# Mutating an antibody Fv against a thioredoxin-like fold protein

The target was a bacterial thioredoxin-like fold domain-containing protein.

Target sequence: MKNNKIQNPKSKIQNSPSDGGDACHVMEEGEILNPHLTELPLHEAILYGDRVLTAKFSKRLSCAIKHLPIRLRFRYEHSTEAAIEAGIAKDPTLVLDGEIFLEGLVPAEEITEKFERWLAREDPKSS

Starting Fv, numbered sequentially along each chain: VH: EVQLVQSGAEVKKPGESLKISCKGSGYTFILAAIGWVRQMPGKGLEWMGIIILLVSVARYSPSFQGQVTISADKSITTAYLQWSSLKASDTAMYYCARIGGSKSGDNLHWGQGTLVTVSS VL: DIVMTQTPLSSPVTLGQPASISCRSSQSLVDFFGDNELYWLQQRPGQPPRLLIYEASNRASGVPDRFSGSGAGTDFTLKISRVEAEDVGVYYCMQLVEDPFTFGGGTKVEIK

Here is the predicted structure of the unmutated complex.
């Protein structure tokens, strides 16, 4: 299954080479990444942090998982109070399915590696 | 690095069953998909279907729905294309392709092909 | 299904001269990420397909720089700046934006 087989006219192309490629975009609130992969479970992602840092992270995220078999519903959470209540200590922080997944503004390659390791846990040969 | 090695050529009669294989190596198998492509003698390429390895779900092009079965064995990093009852019109070259599971520029790799000949 | 239309059907070319192949799609090939999911494949006689160009304009590893791709949306072109004997074969465009994935009908490049 190609993880990008549905056309998406909502792409906001704001690319920088340091952000993982030419087609990276800053994600919108409620956006579903890889929506065409309807056979895959829909995971819930919340990106905590300041508007500038979360925009940069989300741009890297959109490129980082383009070719991975993962489907995400994405939200921002910019409230400091909400971050404190959620136990968030770093800006930005990606929470995946209620668990802290990545902390800090990291390169797209590191995001890809974290998702690859997480996805590979379901591989019978990985035990 | 990335390799897709397909099973050898097959000569079969109409009505016989067949299962051909495509073994992937040099990458994390379940993070990609495997597609199957038919090329009839002297003709172009036709998409048959795909298996999403992470969840083991196959999807078929409408022309091939019900005609073949696509499956995989994750433990030996192998995908399969299978017929329960071959027809002479199934005579063709069959390719597997790895799709996704890596960055752009490395997201499409082809196997060497398996020639299937079905004749009375 | 996205229909892919290739022209010409056959391209006989004098050795060392350029060749140009067109591929048009029935709908946009721009994906969710903003990439044109148009791929060019080369199939030499008796060989499997080989990736030449990914995402409309990028050469795959090991592909000579005489091959170039251009275009966006629904209209794409593969160019060979100076055709060599080893370039004989059939060239296909392929879209990877929408299942079922589809191919153009192929363009045969041959030396005249």
């Amino acid at each position: 299954m190609k993880n990008n087989k549905i056309q998406n006219p909502k792409s906001k192309i704001q690319n920088s080479p340091s952000d993982g490629g030419d087609a990276c975009h800053v994600m919108e609130e409620g956006e579903i990444l890889n929506p065409h992969l309807t056979e895959l479970p829909l995971h819930e992602a919340i990106l905590y942090g300041d508007r500038v840092l979360t925009a940069k992270f989300s741009k890297r995220l959109s490129c980082a998982i383009k070719h991975l078999p993962i489907r995400l519903r994405f939200r921002y959470e910019h409230s400091t109070e909400a971050a404190i209540e959620a136990g968030i200590a770093k800006d930005p922080t990606l929470v995946l399915d209620g668990e802290i997944f990545l902390e800090g503004l990291v390169p797209a390659e590191e995001i890809t590696e974290k998702f690859e390791r997480w996805l590979a846990r379901e591989d019978p040969k990985s035990s | 690095e990335v390799q897709l090695v397909q099973s050898g050529a097959e000569v079969k009669k109409p009505g016989e069953s067949l299962k051909i294989s495509c073994k992937g190596s040099g990458y994390t198998f379940i993070l990609a998909a495997i597609g199957w492509v038919r090329q009839m003698p002297g003709k172009g390429l036709e998409w048959m279907g795909i298996i999403i390895l992470l969840v083991s779900v196959a999807r078929y092009s409408p022309s091939f729905q019900g005609q073949v079965t696509i499956s995989a064995d994750k433990s030996i990093t192998t995908a399969y294309l299978q017929w329960s009852s071959l027809k002479a019109s199934d005579t063709a070259m069959y390719y597997c392709a790895r799709i996704g599971g890596s960055k752009s520029g490395d997201n499409l790799h082809w196997g060497q092909g398996t020639l299937v000949t079905v004749s009375s | 299904d996205i229909v892919m239309t290739q022209t010409p059907l056959s391209s006989p070319v004098t050795l060392g001269q350029p060749a140009s192949i067109s591929c048009r799609s029935s709908q946009s090939l721009v994906d969710f990420f903003g990439d044109n999911e148009l791929y060019w494949l080369q199939q030499r006689p008796g060989q499997p397909p080989r990736l030449l160009i990914y995402e409309a304009s990028n050469r795959a590893s090991g592909v000579p720089d005489r091959f170039s791709g251009s275009g966006a949306g629904t209209d794409f072109t593969l160019k060979i700046s100076r055709v060599e004997a080893e370039d004989v074969g059939v060239y296909y465009c392929m879209q990877l934006v929408e299942d079922p994935f589809t191919f153009g009908g192929g363009t045969k490049v041959e030396i005249k």

All structures, and all judgments of whether a mutation raised, lowered or preserved binding, were computed rather than measured.

1. Put simply, mutating heavy lysine 103 to serine was predicted to make the binder stick far less tightly than the starting design, which served as the reference. In CDR-H3, Lys103 had only grazed target His67, and the serine design could not be placed reliably on the target. So light a contact did not explain so large a drop. Lysine was kept.

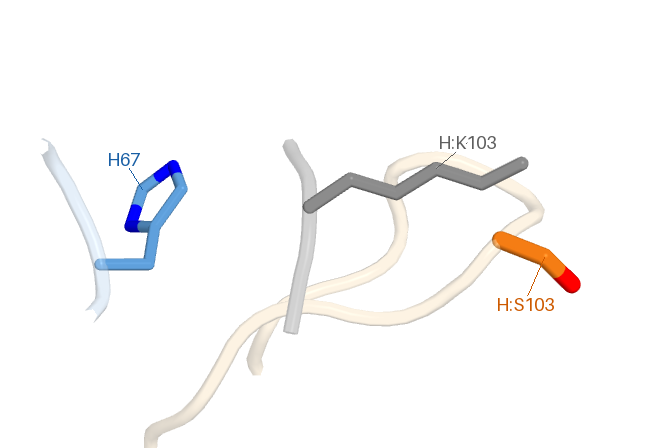
Heavy lysine 103 (gray) to serine (orange), overlaid on the earlier pose, with target His67 in blue. Dashes in these pictures mark polar contacts in a single prediction; a bond that most other predictions lack is treated as absent in the text.

2. The computed call for heavy alanine 33 to arginine was that binding fell sharply. Ala33, in CDR-H1, had made no consistent contact with the target, and the arginine design gave no dependable complex. The position may have lacked room for a long, charged side chain. The reference stood.

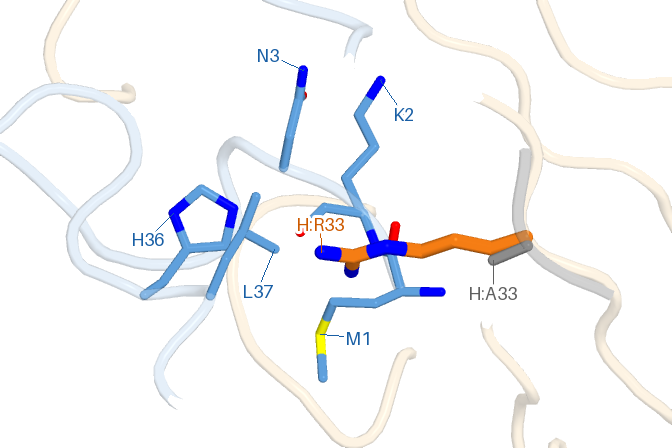
Heavy alanine 33 to arginine, overlaid on the earlier pose, with target Met1, His36 and Leu37.

3. Binding was modelled for heavy leucine 31 to phenylalanine, which hurt it badly. This CDR-H1 leucine had rested against target Pro69 and the helix residues Glu116 and Leu119. Phenylalanine yielded no convincing binding mode despite also being hydrophobic, which suggested that shape mattered here. Leucine stayed.

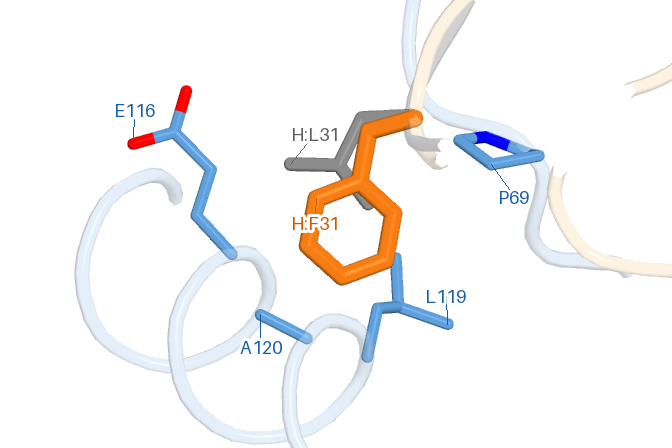
Heavy leucine 31 to phenylalanine, overlaid on the earlier pose, with target Pro69, Glu116 and Leu119.

4. With heavy leucine 54 to tyrosine, the design ranked above the reference in predicted binding. Leu54, in CDR-H2, had touched only target Pro69. Tyrosine kept that contact and also reached target Leu40, Leu119 and Glu122, while the binder shifted and heavy Arg59 stopped packing against target Glu39. The larger ring probably helped by spanning the nonpolar surface between the target's loops and helix. This design became the reference.

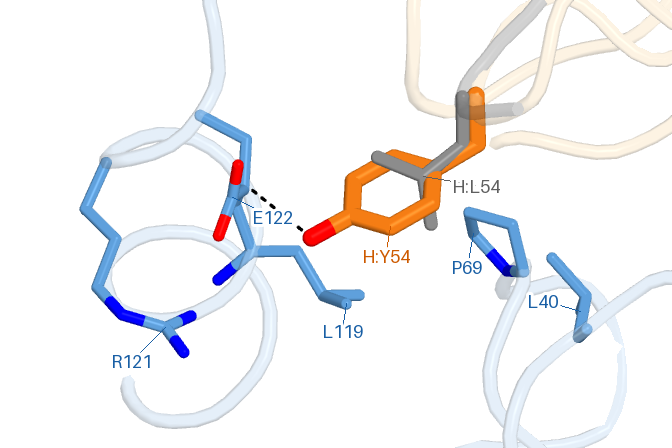
Heavy leucine 54 to tyrosine, with target Leu40, Pro69, Leu119 and Glu122.

5. The verdict on heavy asparagine 107 to proline was that predicted binding worsened. Asn107, in CDR-H3, had lain against target His67, which proline hardly reached. The binder moved, and heavy Ser104 lost its hydrogen bond to the same histidine. Heavy Ser102 gained a hydrogen bond to target Glu116 and heavy Lys103 met target Thr112, but these apparently did not make up for the looser hold on His67. The mutation was dropped.

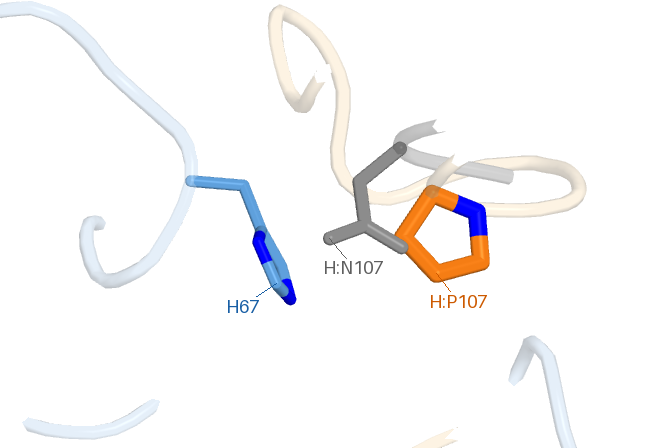
Heavy asparagine 107 to proline, with target His67.

6. Heavy lysine 103 to serine was entered again, now alongside heavy Tyr54, and the design was predicted to bind less readily than the reference. Where lysine had brushed target His67, serine sat against target Thr112. The pose changed, and the hydrogen bond from heavy Ser104 to target His67 disappeared. Since serine did poorly in both backgrounds, lysine may have helped indirectly, by keeping CDR-H3 in position. It was retained.

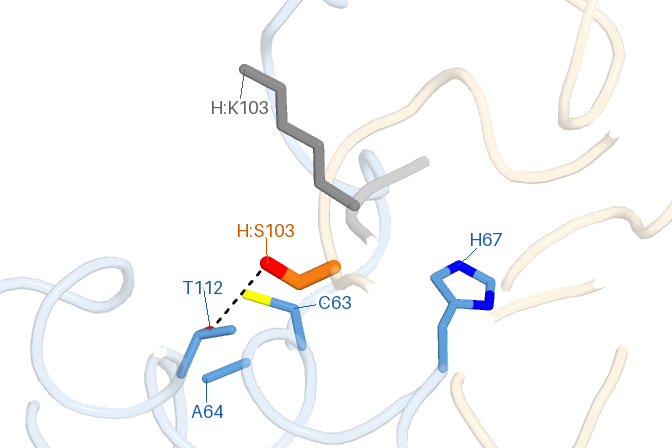
Heavy lysine 103 to serine, with target Cys63, Ala64, His67 and Thr112.

7. In short, heavy arginine 59 to lysine was expected to leave the binder sticking about as tightly as before. Arg59, in CDR-H2, had formed a salt bridge with target Glu39 and a hydrogen bond to the backbone of target His36. Lysine gave up the hydrogen bond but kept the salt bridge and packed against Glu39, as did heavy Ile52 in the shifted pose. Positive charge seemed to be the useful feature the two shared. The reference kept arginine.

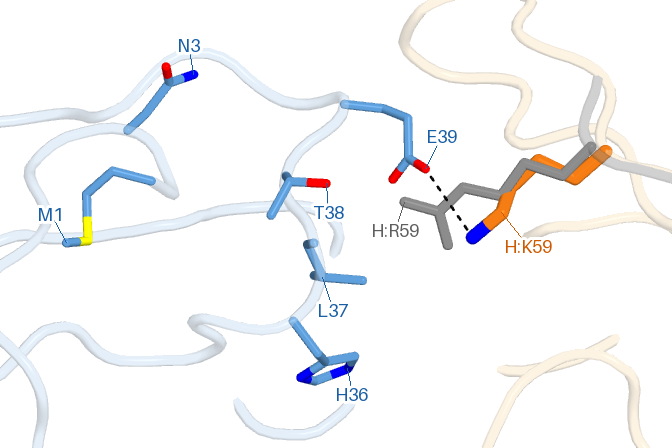
Heavy arginine 59 to lysine, with target His36 and Glu39.

8. For heavy isoleucine 30 to lysine, the call was that computed binding stayed roughly flat. Ile30, in CDR-H1, had leaned on target Glu122 and Asp123. Lysine formed no salt bridge with either acid, instead hydrogen-bonding to the backbone of target Leu119 and touching target Ala120. The exchange appeared to be about even, and it was not carried forward.

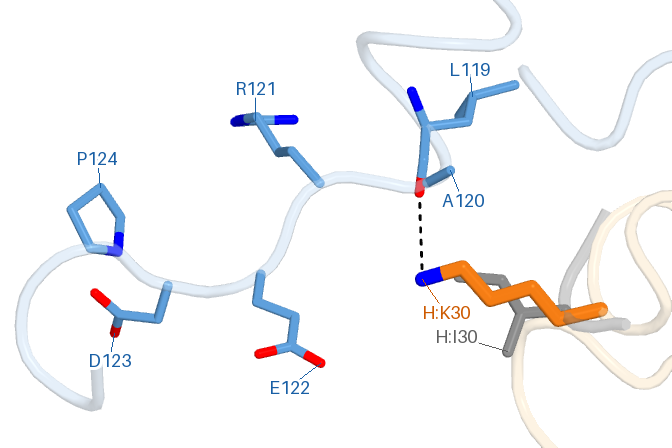
Heavy isoleucine 30 to lysine, with target Leu119, Ala120, Glu122 and Asp123.

9. Binding was computed for heavy glycine 100 to methionine, which weakened it. Gly100, in CDR-H3, had made only glancing contact with target His67. Methionine reached target Pro69, but the binder shifted, and target His67 lost both its hydrogen bond with heavy Ser104 and its packing with heavy Asn107. Heavy Lys103 picked up target Thr112, and light Phe33 traded target Ser62 for target Leu33. A bulky side chain may have been hard for this part of the loop to accommodate. Glycine stayed.

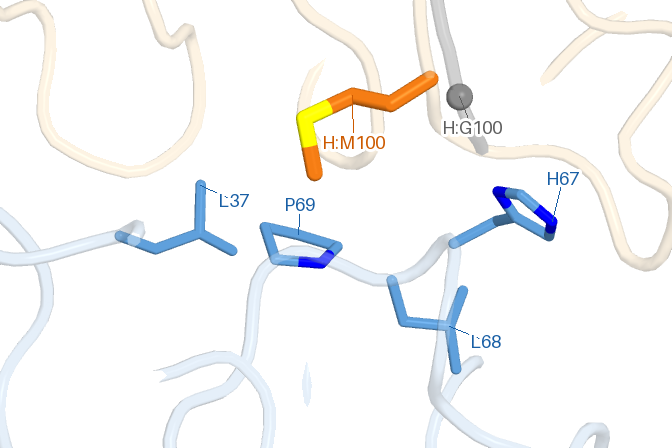
Heavy glycine 100 to methionine, with target Leu37, His67, Leu68 and Pro69.

10. With heavy leucine 31 to lysine, the design ranked far below the reference as a predicted binder. Leucine had fitted against target Pro69, Glu116 and Leu119, whereas the lysine design had no trustworthy placement. Although Glu116 offered an opposite charge, the site seemed to prefer a compact nonpolar side chain. The reference was unchanged.

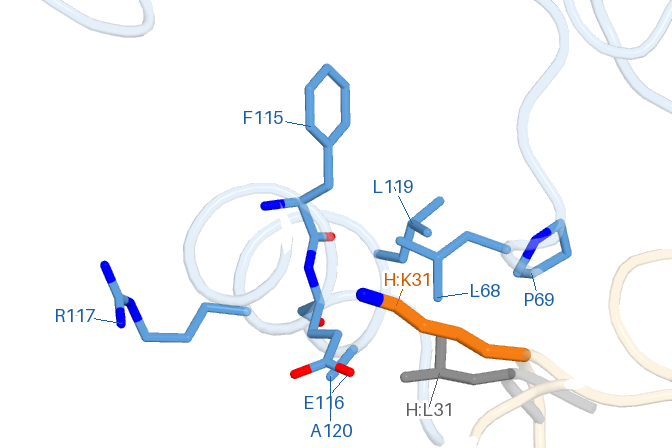
Heavy leucine 31 to lysine, overlaid on the earlier pose, with target Pro69, Glu116 and Leu119.

11. The modelled verdict on heavy leucine 31 to tyrosine was much worse binding. Again no reliable complex emerged to compare with leucine's contacts at target Pro69, Glu116 and Leu119. Phenylalanine, lysine and tyrosine all extend farther than leucine, so a tight limit on space was a plausible common cause. Leucine was kept.

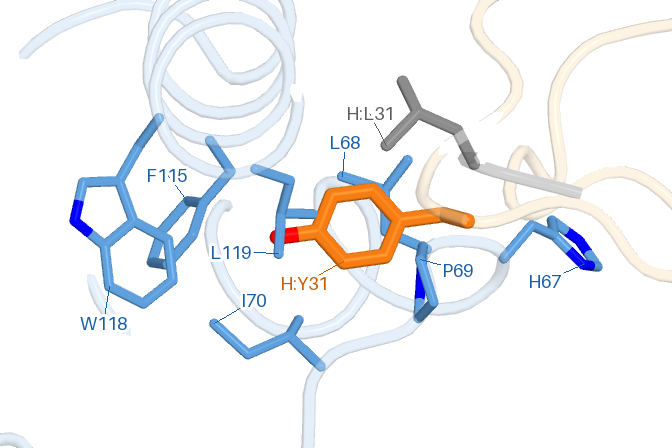
Heavy leucine 31 to tyrosine, overlaid on the earlier pose, with target Pro69, Phe115, Trp118 and Leu119.

12. Light phenylalanine 33 to serine was entered, and the design was now predicted to bind the target more readily. Phe33, in CDR-L1, had covered target Asn34, Ser62 and Lys66. Serine stayed against Ser62, hydrogen-bonded to Lys66 and made a backbone-to-backbone hydrogen bond with target His25. As the binder resettled, light Phe32 left target Glu31, took up contact with target Asn34 and Ser62, and gained a backbone hydrogen bond to target His25. Removing the ring probably let the loop approach closely enough for these polar bonds. This design became the reference.

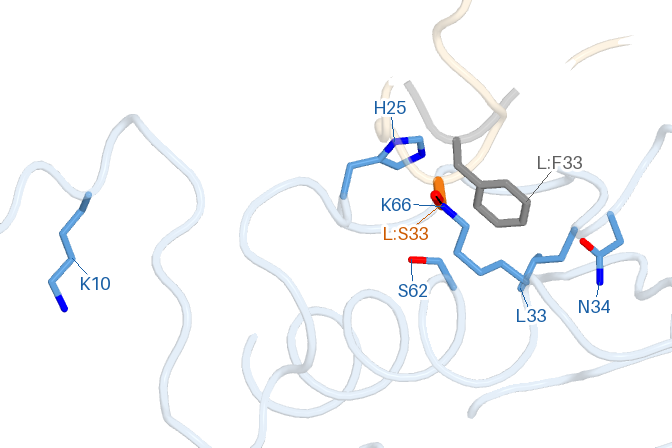
Light phenylalanine 33 to serine, with target His25, Asn34, Ser62 and Lys66.

13. Put simply, light aspartate 35 to leucine was predicted to make the binder stick more tightly. Asp35, also in CDR-L1, had formed a salt bridge with target Lys66. Leucine instead nestled against target Ala23, Cys24 and Lys66, and light Ser33 lost its hydrogen bond to that lysine. With light Asp31, Glu37 and Glu55 already pairing with its charge, nonpolar contact was probably worth more than another acid. The mutation was carried into the reference.

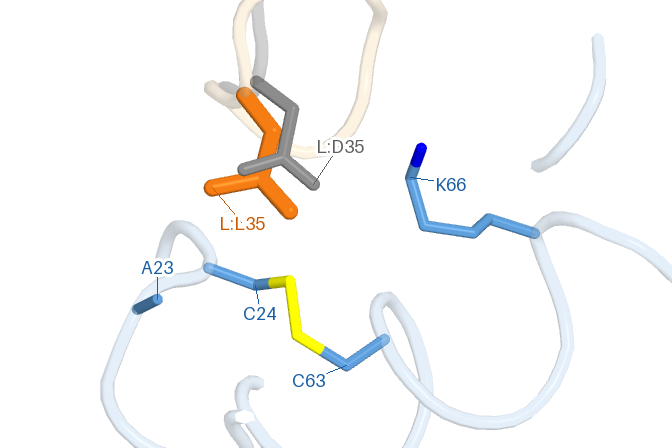
Light aspartate 35 to leucine, with target Ala23, Cys24, Cys63 and Lys66.

14. The call for heavy glycine 100 to arginine was that predicted binding went down. Arginine lay against target His67, which glycine had scarcely touched, so the contacts alone did not explain the decline. Taken with the methionine result, it suggested that CDR-H3 relied on glycine's small size or backbone freedom. Glycine was retained.

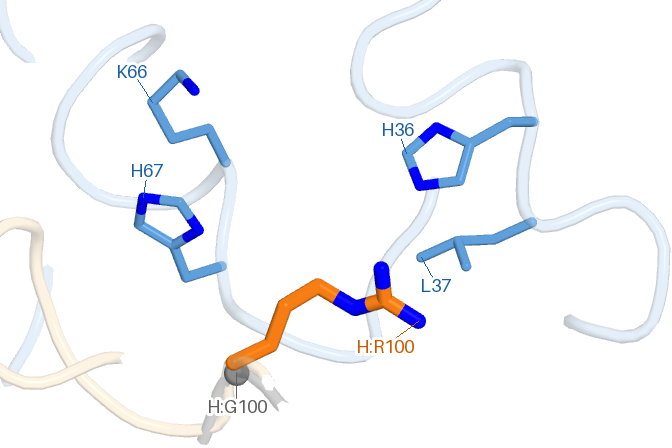
Heavy glycine 100 to arginine, with target His36, Leu37, Lys66 and His67.

The best overall was design 13, which combined heavy leucine 54 to tyrosine, light phenylalanine 33 to serine and light aspartate 35 to leucine. It ranked far above the starting design in predicted binding, and its interface was modelled with confidence.

Final sequence: VH: EVQLVQSGAEVKKPGESLKISCKGSGYTFILAAIGWVRQMPGKGLEWMGIIILYVSVARYSPSFQGQVTISADKSITTAYLQWSSLKASDTAMYYCARIGGSKSGDNLHWGQGTLVTVSS VL: DIVMTQTPLSSPVTLGQPASISCRSSQSLVDFSGLNELYWLQQRPGQPPRLLIYEASNRASGVPDRFSGSGAGTDFTLKISRVEAEDVGVYYCMQLVEDPFTFGGGTKVEIK

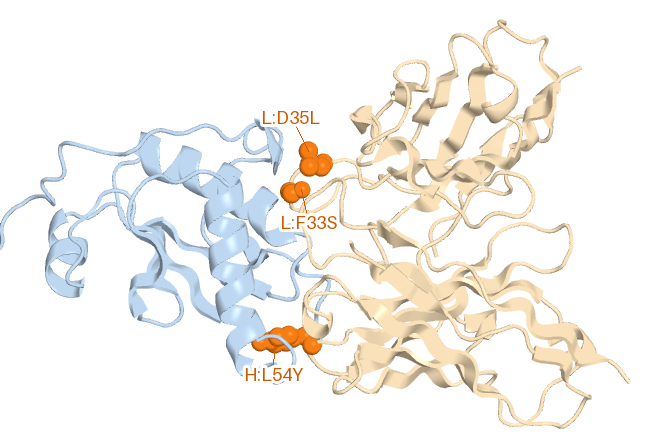
The whole final complex, with the target in pale blue, the binder in pale orange and the side chains that differ from the start as orange spheres.

On the heavy chain, the predictions favored closely fitted hydrophobic cover for target Pro69 and Leu119. That meant leucine at heavy 31 and tyrosine at heavy 54, which in the final model also touched target Leu40 and hydrogen-bonded to the Leu119 backbone. Either arginine or lysine served at heavy 59 opposite target Glu39, and heavy 30 accepted isoleucine or lysine. CDR-H3 fared best unaltered, holding target His67 through the backbone of heavy Gly101, a hydrogen bond from heavy Ser104 and packing by heavy Asn107.

On the light chain, the predictions favored a mix of charge and packing around target Lys66. Light Asp31, Glu37 and Glu55 supplied the acids and light Phe32 an aromatic ring, although none of these was varied. A small serine was preferred at light 33, where the backbone paired with target His25, and a nonpolar leucine at light 35, against target Ala23 and Cys24.

The predictions argued against aromatic residues or lysine at heavy 31, arginine at heavy 33, long side chains at heavy 100, serine at heavy 103 and proline at heavy 107. New contacts elsewhere did not rescue any design that gave up the hydrogen bond between heavy Ser104 and target His67.